Designing a minibinder against a DUF4468 protein

A surface that mixes greasy side chains with charged and polar ones poses a chemical problem: a binder must fit its shape while making up for the water stripped from each polar group it covers. The target here, a DUF4468 domain-containing protein from Flavobacterium, offered such a site, formed by helices, strands and loops. All structures and binding outcomes described below were computed by a predictive model, and none was measured.

The target sequence: MKLKKLALLLLLISQVTVGQDLNSLKIEAQKVYEATAILDFDQIIDGTYPKVFEIVSKEQMKQILISTFNGNDEMKIKLLNVPPDFKFGEIKKIDTQTFCLIDHNLSMELTLQEKIEDDEEAEMMLEIFKAGMETDKVTFNKETNTFTITKISTMIGIADQATNNTWKFLNKDKENVLATKLFSKKVLKALGM

The starting design, a helical minibinder of 94 residues: DEERKEFIRELAKEFKKYLKEEDKPDFEFLIIMAAYDDSAYFILRFFAYEFLLDNYPDFKNLNAEEINEFVDEFMKEFFAEISDELDEIIKRKR

The two are predicted to dock like this:
């Protein structure tokens, strides 16, 4: 009788700790970061908060990611593989959901299709990119028509019933448009959003 | 400044039309990705800058700081303008 109750208790503890601890968060965040750096779109999708796929299917998201990194008529984006330097915020449990804000490095090259010939235009574009990406770390290479942008980005780690209590991720959006549709006001307030 | 806010709202309605032009990325894709990803938001913000250059005559007279402040306010009003459409897109794709 006592041994069966102890075994059940150990089983319950084991299930609770596997999906939501800091060690699992570090592992899953590293996986998503590395997948992004090598354009492993299947792994990016596997690491994405599932409720996003109620808006856009996994197959549509994969095609969108492929199209984004092939470039468009106006610009091409290349992500640079730099150390992520993760900074994990406080893990917060709010009702049945668990959250963590995670800061990490982001570095990219942005090549414009239209050549910038005028130094005054280049300087204006630098200021626009600095403001748009919220970083002072923007440089321009005139020979390649390429801006290099380096910043700190934030993602939201989420573990809930929709994730089977494993960590999934969502990039923190600037205007909180998607976040306000996915999360309660209580959650948004607790995360400082 | 209520007049400024109303002016920006009217520009945001015109920007929505601009984004649906044939030479632009798919509108639904663009706004979903901009809400999801900072790089896609940046692309949308760049389109807003180009739109304002063409559709707000005094915009080119602003310095870089004033341009960035105006564009950020414009982006807030734009996302407010499309909020109902984003809800509809989410429901349709479920």
């Amino acid at each position: 009788m006592k041994l069966k109750k102890l075994a059940l208790l150990l089983l319950l503890i084991s299930q609770v700790t596997v999906g939501q601890d800091l060690n699992s968060l570090k592992i899953e965040a590293q996986k998503v970061y590395e997948a992004t750096a090598i354009l492993d779109f299947d792994q990016i999708i596997d690491g994405t908060y599932p409720k996003v796929f109620e808006i856009v299917s996994k197959e549509q998201m994969k095609q969108i990611l492929i199209s984004t990194f092939n470039g468009n008529d106006e610009m091409k984006i290349k992500l640079l593989n730099v150390p992520p330097d993760f900074k994990f915020g406080e893990i917060k449990k709010i009702d049945t959901q668990t959250f963590c804000l995670i800061d990490h490095n982001l570095s990219m090259e942005l090549t414009l299709q239209e050549k910038i010939e005028d130094d005054e235009e280049a300087e204006m574009m630098l200021e626009i990119f600095k403001a748009g990406m919220e970083t002072d770390k923007v440089t321009f290479n005139k020979e390649t028509n390429t801006f290099t942008i380096t910043k700190i980005s934030t993602m939201i780690g989420i573990a809930d019933q929709a994730t089977n209590n494993t960590w999934k991720f969502l990039n923190k959006d600037k205007e909180n448009v998607l976040a306000t549709k996915l999360f309660s006001k209580k959650v948004l307030k607790a995360l400082g959003m | 400044d209520e007049e400024r806010k109303e002016f920006i709202r009217e520009l945001a309605k015109e920007f929505k039309k601009y984004l649906k032009e044939e030479d632009k990325p798919d509108f639904e894709f663009l706004i979903i990705m901009a809400a999801y990803d900072d790089s896609a938001y940046f692309i949308l913000r760049f389109f807003a800058y180009e739109f304002l250059l063409d559709n707000y005559p005094d915009f080119k007279n602003l310095n870089a700081e004033e341009i960035n402040e105006f564009v950020d306010e414009f982006m807030k009003e734009f996302f407010a303008e499309i909020s109902d459409e984003l809800d509809e897109i989410i429901k349709r794709k479920r």

Each round made one or two replacements in the working design, the best binder so far. Replaced residues always belong to the binder, and the partners they touch belong to the target.

The first round made E50K in the binder's third helix, where Glu50 lay close to the target's Glu74. The replacement was predicted to be beneficial and entered the working design. Lys50 formed a salt bridge with target Glu114, so reversing the charge probably exchanged a repulsion for an attraction.

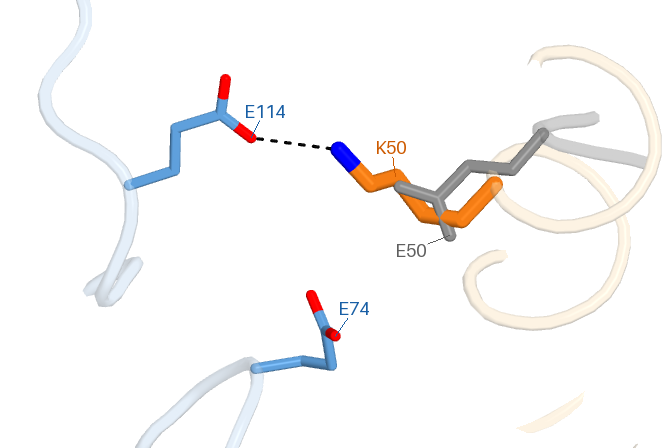
E50K, with the old side chain in gray, the new one in orange, and target Glu74 and Glu114 in blue. Here and below, any dashes link polar atoms that lie close in one sampled model; the text follows the consensus of the predictions, so the two can differ.

Round two tried F42E+D72L. Phe42, in the third helix, rested against target Leu110, Phe129, Gly132 and Met133, while Asp72, in the fourth, paired with Lys174. The pair was predicted to be strongly deleterious and was dropped. The binder could no longer be placed reliably. Putting a carboxylate in a hydrophobic pocket was a likely cause, though removing the salt bridge may have contributed.

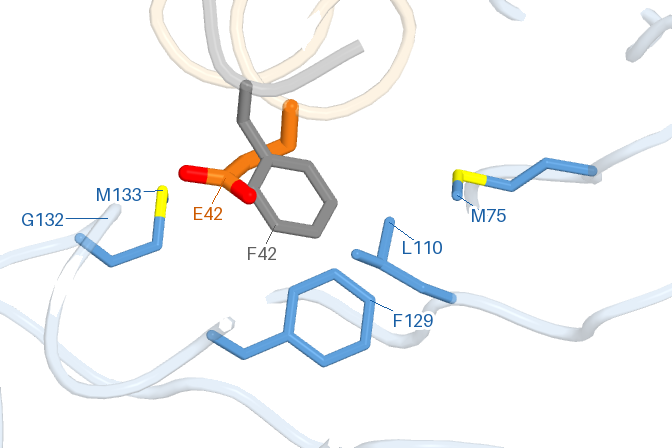
F42E among target Leu110, Phe129, Gly132 and Met133.

In round three, Y36E+D87E changed second-helix Tyr36, which touched target Thr48, Leu170 and Leu178, and fourth-helix Asp87, which formed a salt bridge with Lys181. Predicted to destabilize the complex, both were set aside. Glu36 kept only Leu178, Glu87 had no lasting partner, and binder Asp72 lost its bridge. Reduced packing and lost charge pairs could each have mattered.

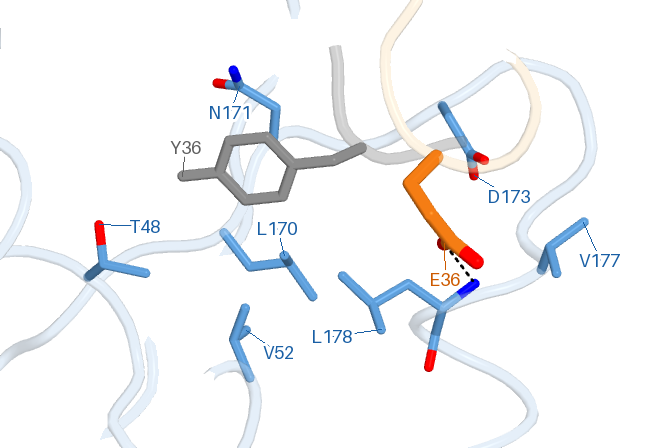
Y36E with target Thr48, Leu170 and Leu178.

D23H+D72W followed in round four. Asp23, in the first helix, grazed target Asp73, and Asp72 was paired with Lys174. The prediction was deleterious, and neither was kept. His23 merely brushed Glu74 and Trp72 made no steady contact, leaving the lost salt bridge as the simplest explanation.

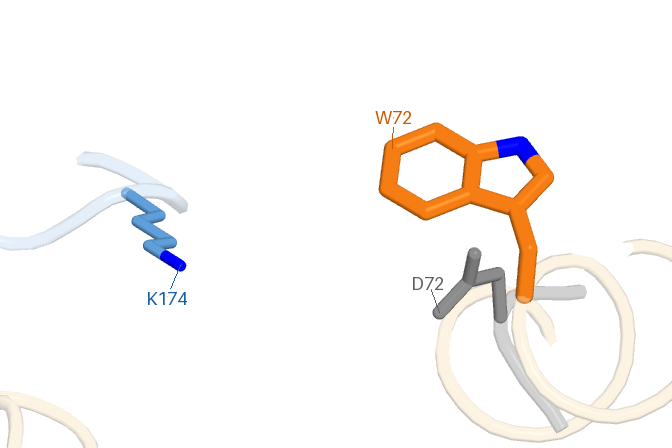
D72W beside target Lys174.

Round five combined P25D+R45F. Pro25 sat in a loop without a regular partner, while third-helix Arg45 hydrogen-bonded to the backbone of target Ile128 and touched Gly132. The pair was predicted to stabilize the complex and was carried forward. Asp25 remained free, but Phe45 lay against Ile128, Phe129 and Gly132, a nonpolar patch that plausibly suited a ring better than a charge. The binder also shifted, its Tyr41 reaching target Met133 and its Asp38 taking over from Asp37 in bonding to target Asn171. Neither replacement was tested alone.

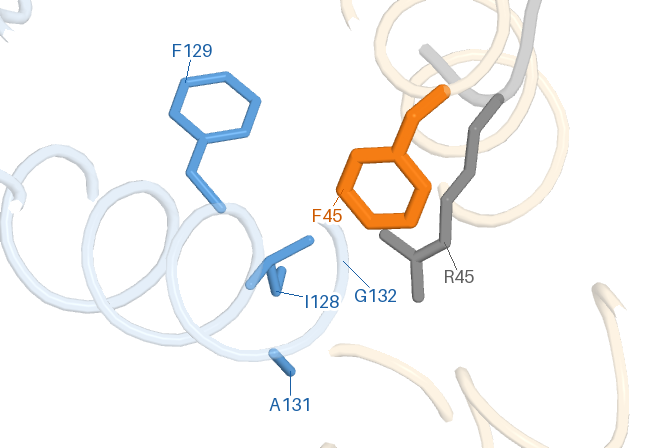
R45F with target Ile128, Phe129, Ala131 and Gly132.

Round six made I32H in the second helix, where Ile32 lightly contacted target Ile55 and Val56. This was predicted to be neutral, and isoleucine stayed. His32 only skimmed Ile64, suggesting that neither side chain was buried enough to matter much.

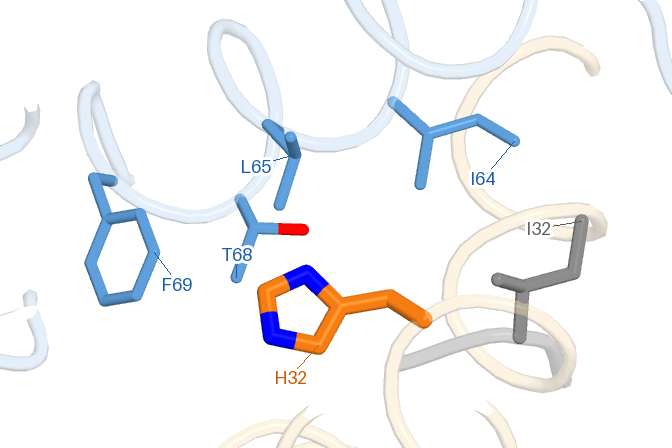
I32H, with the old binder laid onto the new pose, near target Ile64, Leu65, Thr68 and Phe69.

Round seven brought Y49I+F59L. Third-helix Tyr49 covered target Met125 and Ile128, and Phe59, in the following loop, covered Met124 and Ile128. The combination was predicted to be deleterious and was discarded. Ile49 retained both partners, whereas Leu59 lost steady contact and binder Asp38 lost its bond to target Asn171. The smaller side chains may have covered this target helix less fully.

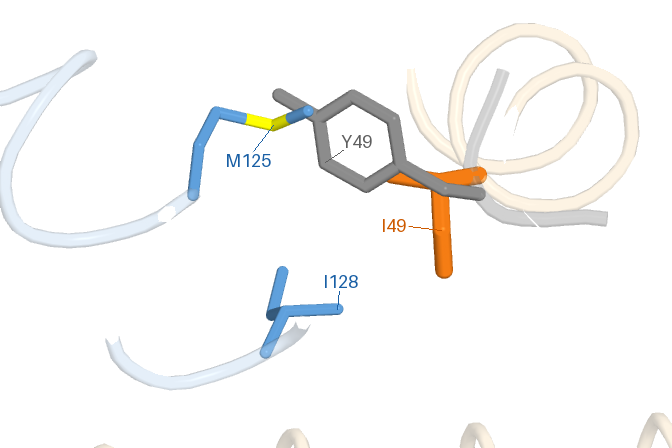
Y49I against target Met125 and Ile128.

In round eight, N68L+I90Y altered the fourth helix, where Asn68 just reached target Ala131 and Ile90 leaned on Ile55 and Lys181. The pair was predicted to destabilize the complex greatly and was rejected. Leu68 gained packing on Ile128 and Ala131, Tyr90 kept only Ile55, and binder Asp38 and Phe59 lost contacts. These modest changes did not explain so large an effect.

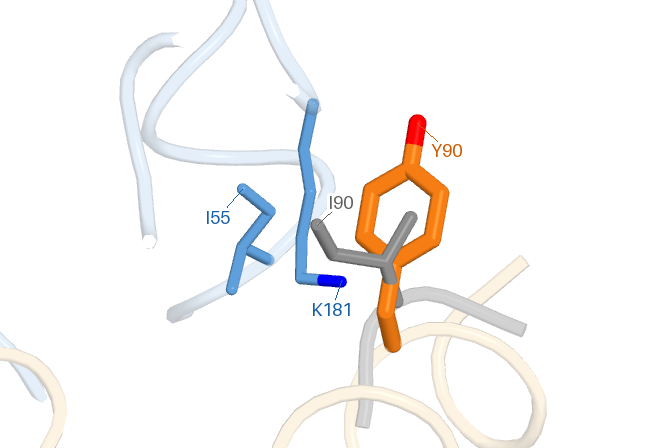
I90Y near target Ile55 and Lys181.

Round nine changed two loops with D37N+F59L. Asp37 had faint contacts with target Phe69, Leu79 and Asn171, and Phe59 lay on Met124 and Ile128. The predicted effect was neutral, so the working design stood. Asn37 grazed Asn171, and Leu59 stayed marginally in touch with both partners. This tolerance of F59L hinted that Y49I had been the costlier replacement in round seven.

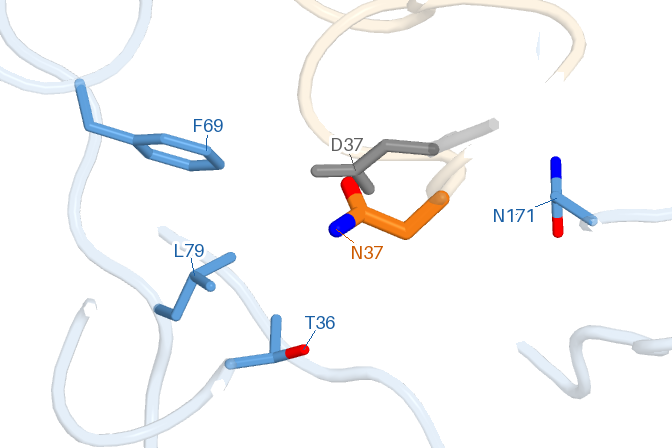
D37N with target Thr36, Phe69, Leu79 and Asn171.

Round ten made M33I+F45Y. Second-helix Met33 contacted target Ile64 and Leu65, and Phe45 contacted Ile128, Phe129 and Gly132. Predicted to be beneficial together, both joined the working design. The new side chains kept the same partners, while binder Ile32 reached target Met61 and binder Tyr36 gained packing and a hydrogen bond with target Thr36. Better seating of the second helix may explain the gain, which could not be assigned to either replacement.

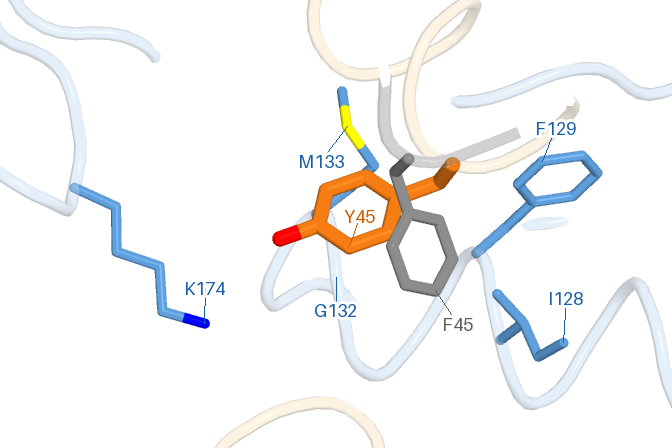
F45Y beside target Ile128, Phe129 and Gly132.

Next came A34L+F59A, in round eleven. The backbone of second-helix Ala34 hydrogen-bonded to target Asn171, and Phe59 still covered Met124 and Ile128. The pair was predicted to destabilize the complex and was not retained. Leu34 only brushed Asn171 and Asp173, and Ala59 had no steady partner. Either the missing bond or the missing ring could have been responsible.

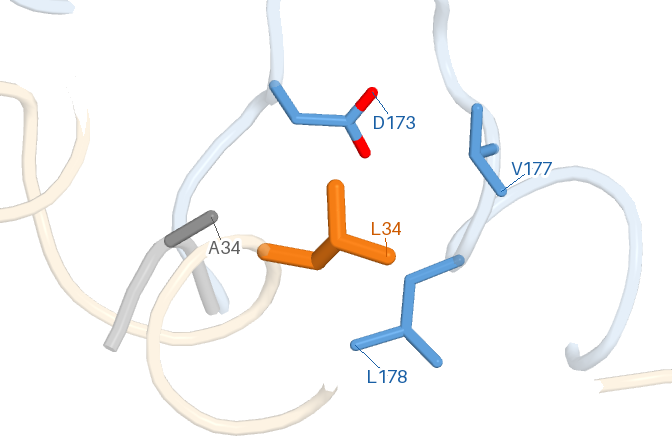
A34L near target Asp173, Val177 and Leu178.

Round twelve, D26L+F59H, replaced a loop aspartate that had no lasting contact, along with the same ring over target Met124 and Ile128. It was predicted to be deleterious and was dropped. Neither new residue engaged the target, and the backbones of binder Ala34 and Ala35 lost their bonds to target Asn171. Histidine was perhaps too polar for the patch under position 59.

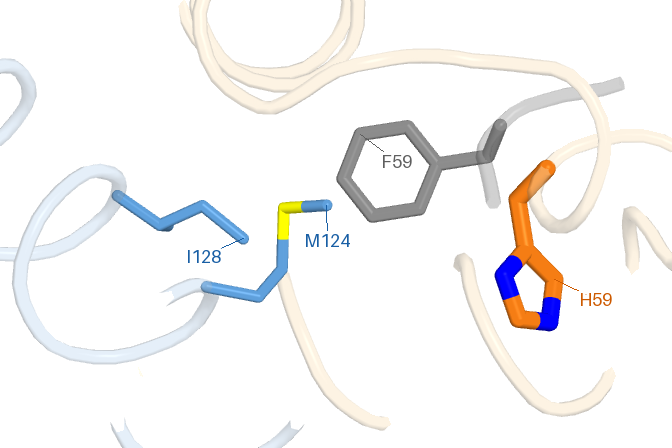
F59H with target Met124 and Ile128.

In round thirteen, I31V shortened a second-helix side chain that touched target Leu178. The change was predicted to destabilize the complex, so Ile31 remained. Val31 made no steady contact, and the same two backbone bonds disappeared, although binder Tyr36 gained one. One carbon's extra reach apparently helped position this helix.

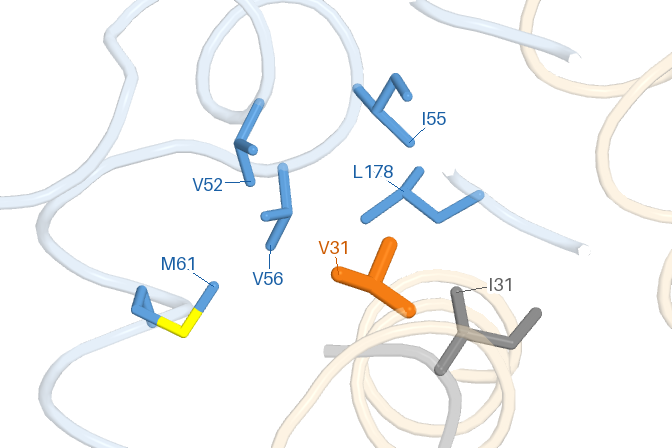
I31V among target Val52, Ile55, Met61 and Leu178.

Round fourteen tested I43K in the third helix, where Ile43 nestled against target Met75 and Ile77. Lysine was predicted to be deleterious and was not adopted. It kept only Met75, and several second-helix contacts were lost. A charged group probably fitted poorly against these nonpolar strand residues.

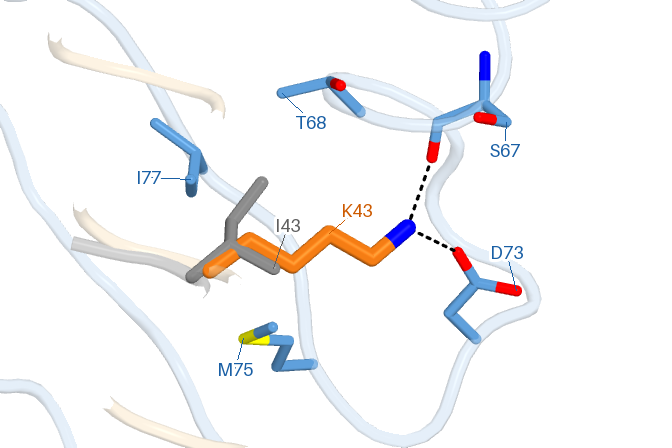
I43K with target Asp73, Met75 and Ile77.

S39A, in round fifteen, removed a hydroxyl from third-helix Ser39, which lightly touched target Phe69, Ile77, Leu79 and Met108. The prediction was deleterious, and serine stayed. Ala39 settled on Phe69, but binder Ile31, Ile33 and Ala34 each lost a contact, possibly outweighing the local gain.

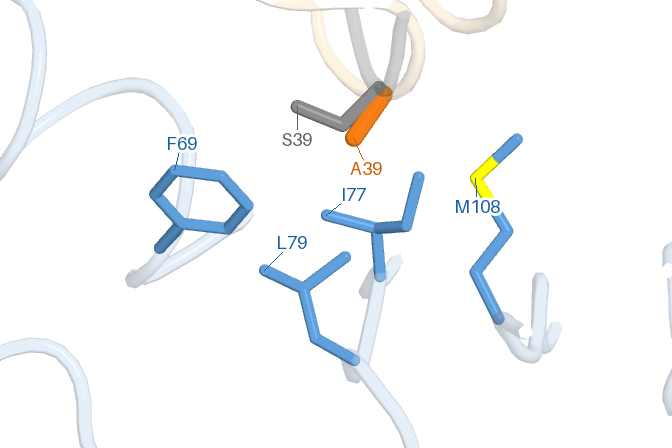
S39A among target Phe69, Ile77, Leu79 and Met108.

Round sixteen made D37N+D38T. Asp37 grazed target Thr36, Leu79 and Asn171, while Asp38, opening the third helix, formed a salt bridge with Lys151 and hydrogen bonds with Ser153 and Asn171. The pair was predicted to destabilize the complex and was discarded. Asn37 met Phe69, and Thr38 packed against Leu106, Met108 and Met133 but kept only Ser153 of its polar partners. Since D37N had been tolerated in round nine, losing the Asp38 carboxylate was the likelier cause.

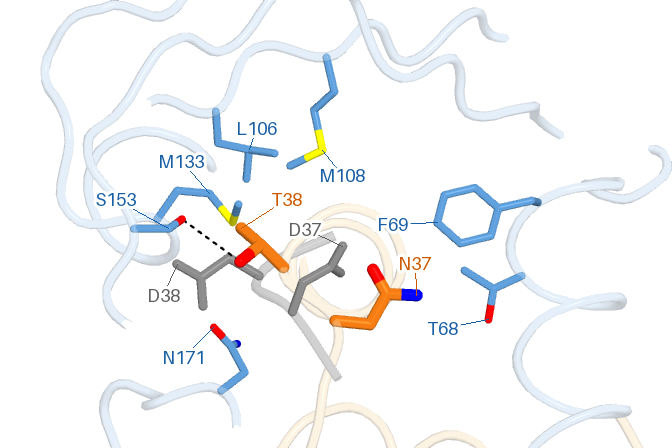
D37N+D38T with target Phe69, Leu106, Met108, Met133, Ser153 and Asn171.

In round seventeen, F42L replaced a ring now surrounded by target Ile77, Met108, Glu109, Leu110, Phe129, Phe147 and Ile149. It was predicted to be neutral, and Phe42 was retained. Leu42 contacted Met108, Leu110, Phe129, Met133 and Ile149, suggesting that this pocket needed hydrophobic bulk more than aromaticity.

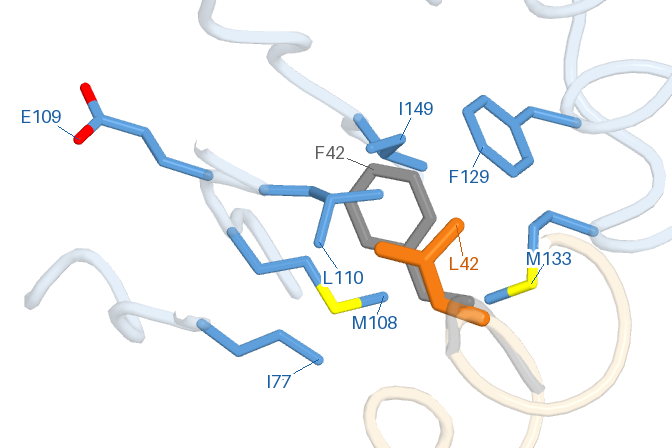
F42L among target Met108, Leu110, Phe129, Met133 and Ile149.

Round eighteen tried I33T+F59Y, where Ile33 touched target Ile64 and Leu65, and Phe59 touched Met124 and Ile128. The pair was predicted to be deleterious and was set aside. Thr33 kept only Ile64, and Tyr59 only Met124. Each brought a hydroxyl to a nonpolar contact, which may have loosened the packing.

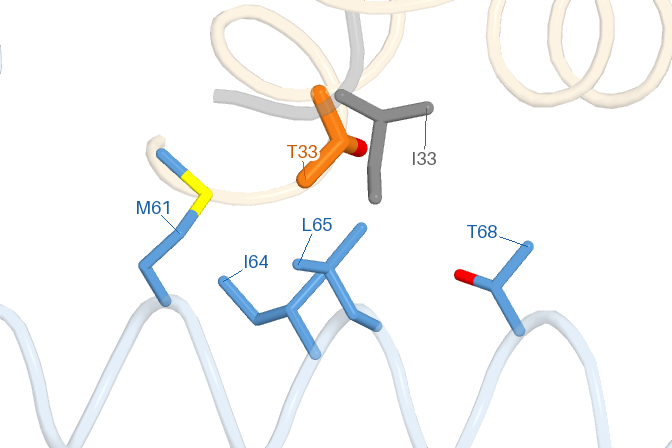
I33T near target Met61, Ile64, Leu65 and Thr68.

The best design overall came from round ten and carried P25D+M33I+R45Y+E50K, together predicted to stabilize the complex greatly relative to the start.

Its sequence: DEERKEFIRELAKEFKKYLKEEDKDDFEFLIIIAAYDDSAYFILYFFAYKFLLDNYPDFKNLNAEEINEFVDEFMKEFFAEISDELDEIIKRKR

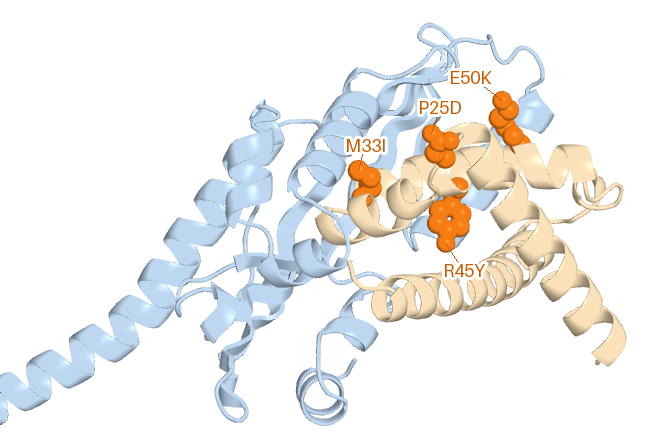
The final complex, with the target in pale blue, the binder in pale orange, and side chains that differ from the start as orange spheres.

The predictions favored a broad hydrophobic interface. At its center were phenylalanine or leucine at binder position 42 and isoleucine at 43, beside the unvaried Phe46. Rings at binder positions 45, 49 and 59 covered the target helix from Met124 to Gly132, although leucine at 59 was tolerated in one pairing. On the second helix, the preferred design had Ile31 reaching target Leu178, a nonpolar residue at 33 against target Ile64 and Leu65, and tyrosine at 36.

Among polar contacts, the predictions favored Asp38 facing target Lys151, Ser153 and Asn171, backbone bonds from binder Ala34 and Ala35 to that same asparagine, and serine at 39. They also favored lysine at 50, which paired with target Glu74 in the final model. Aspartates at 72 and 87, opposite target Lys174 and Lys181, seemed worth keeping, though they were only changed in pairs. The predictions argued against charges at hydrophobic contacts, small or polar residues at 59, the N68L+I90Y combination, and replacements that gained local packing while unseating the rest of the interface.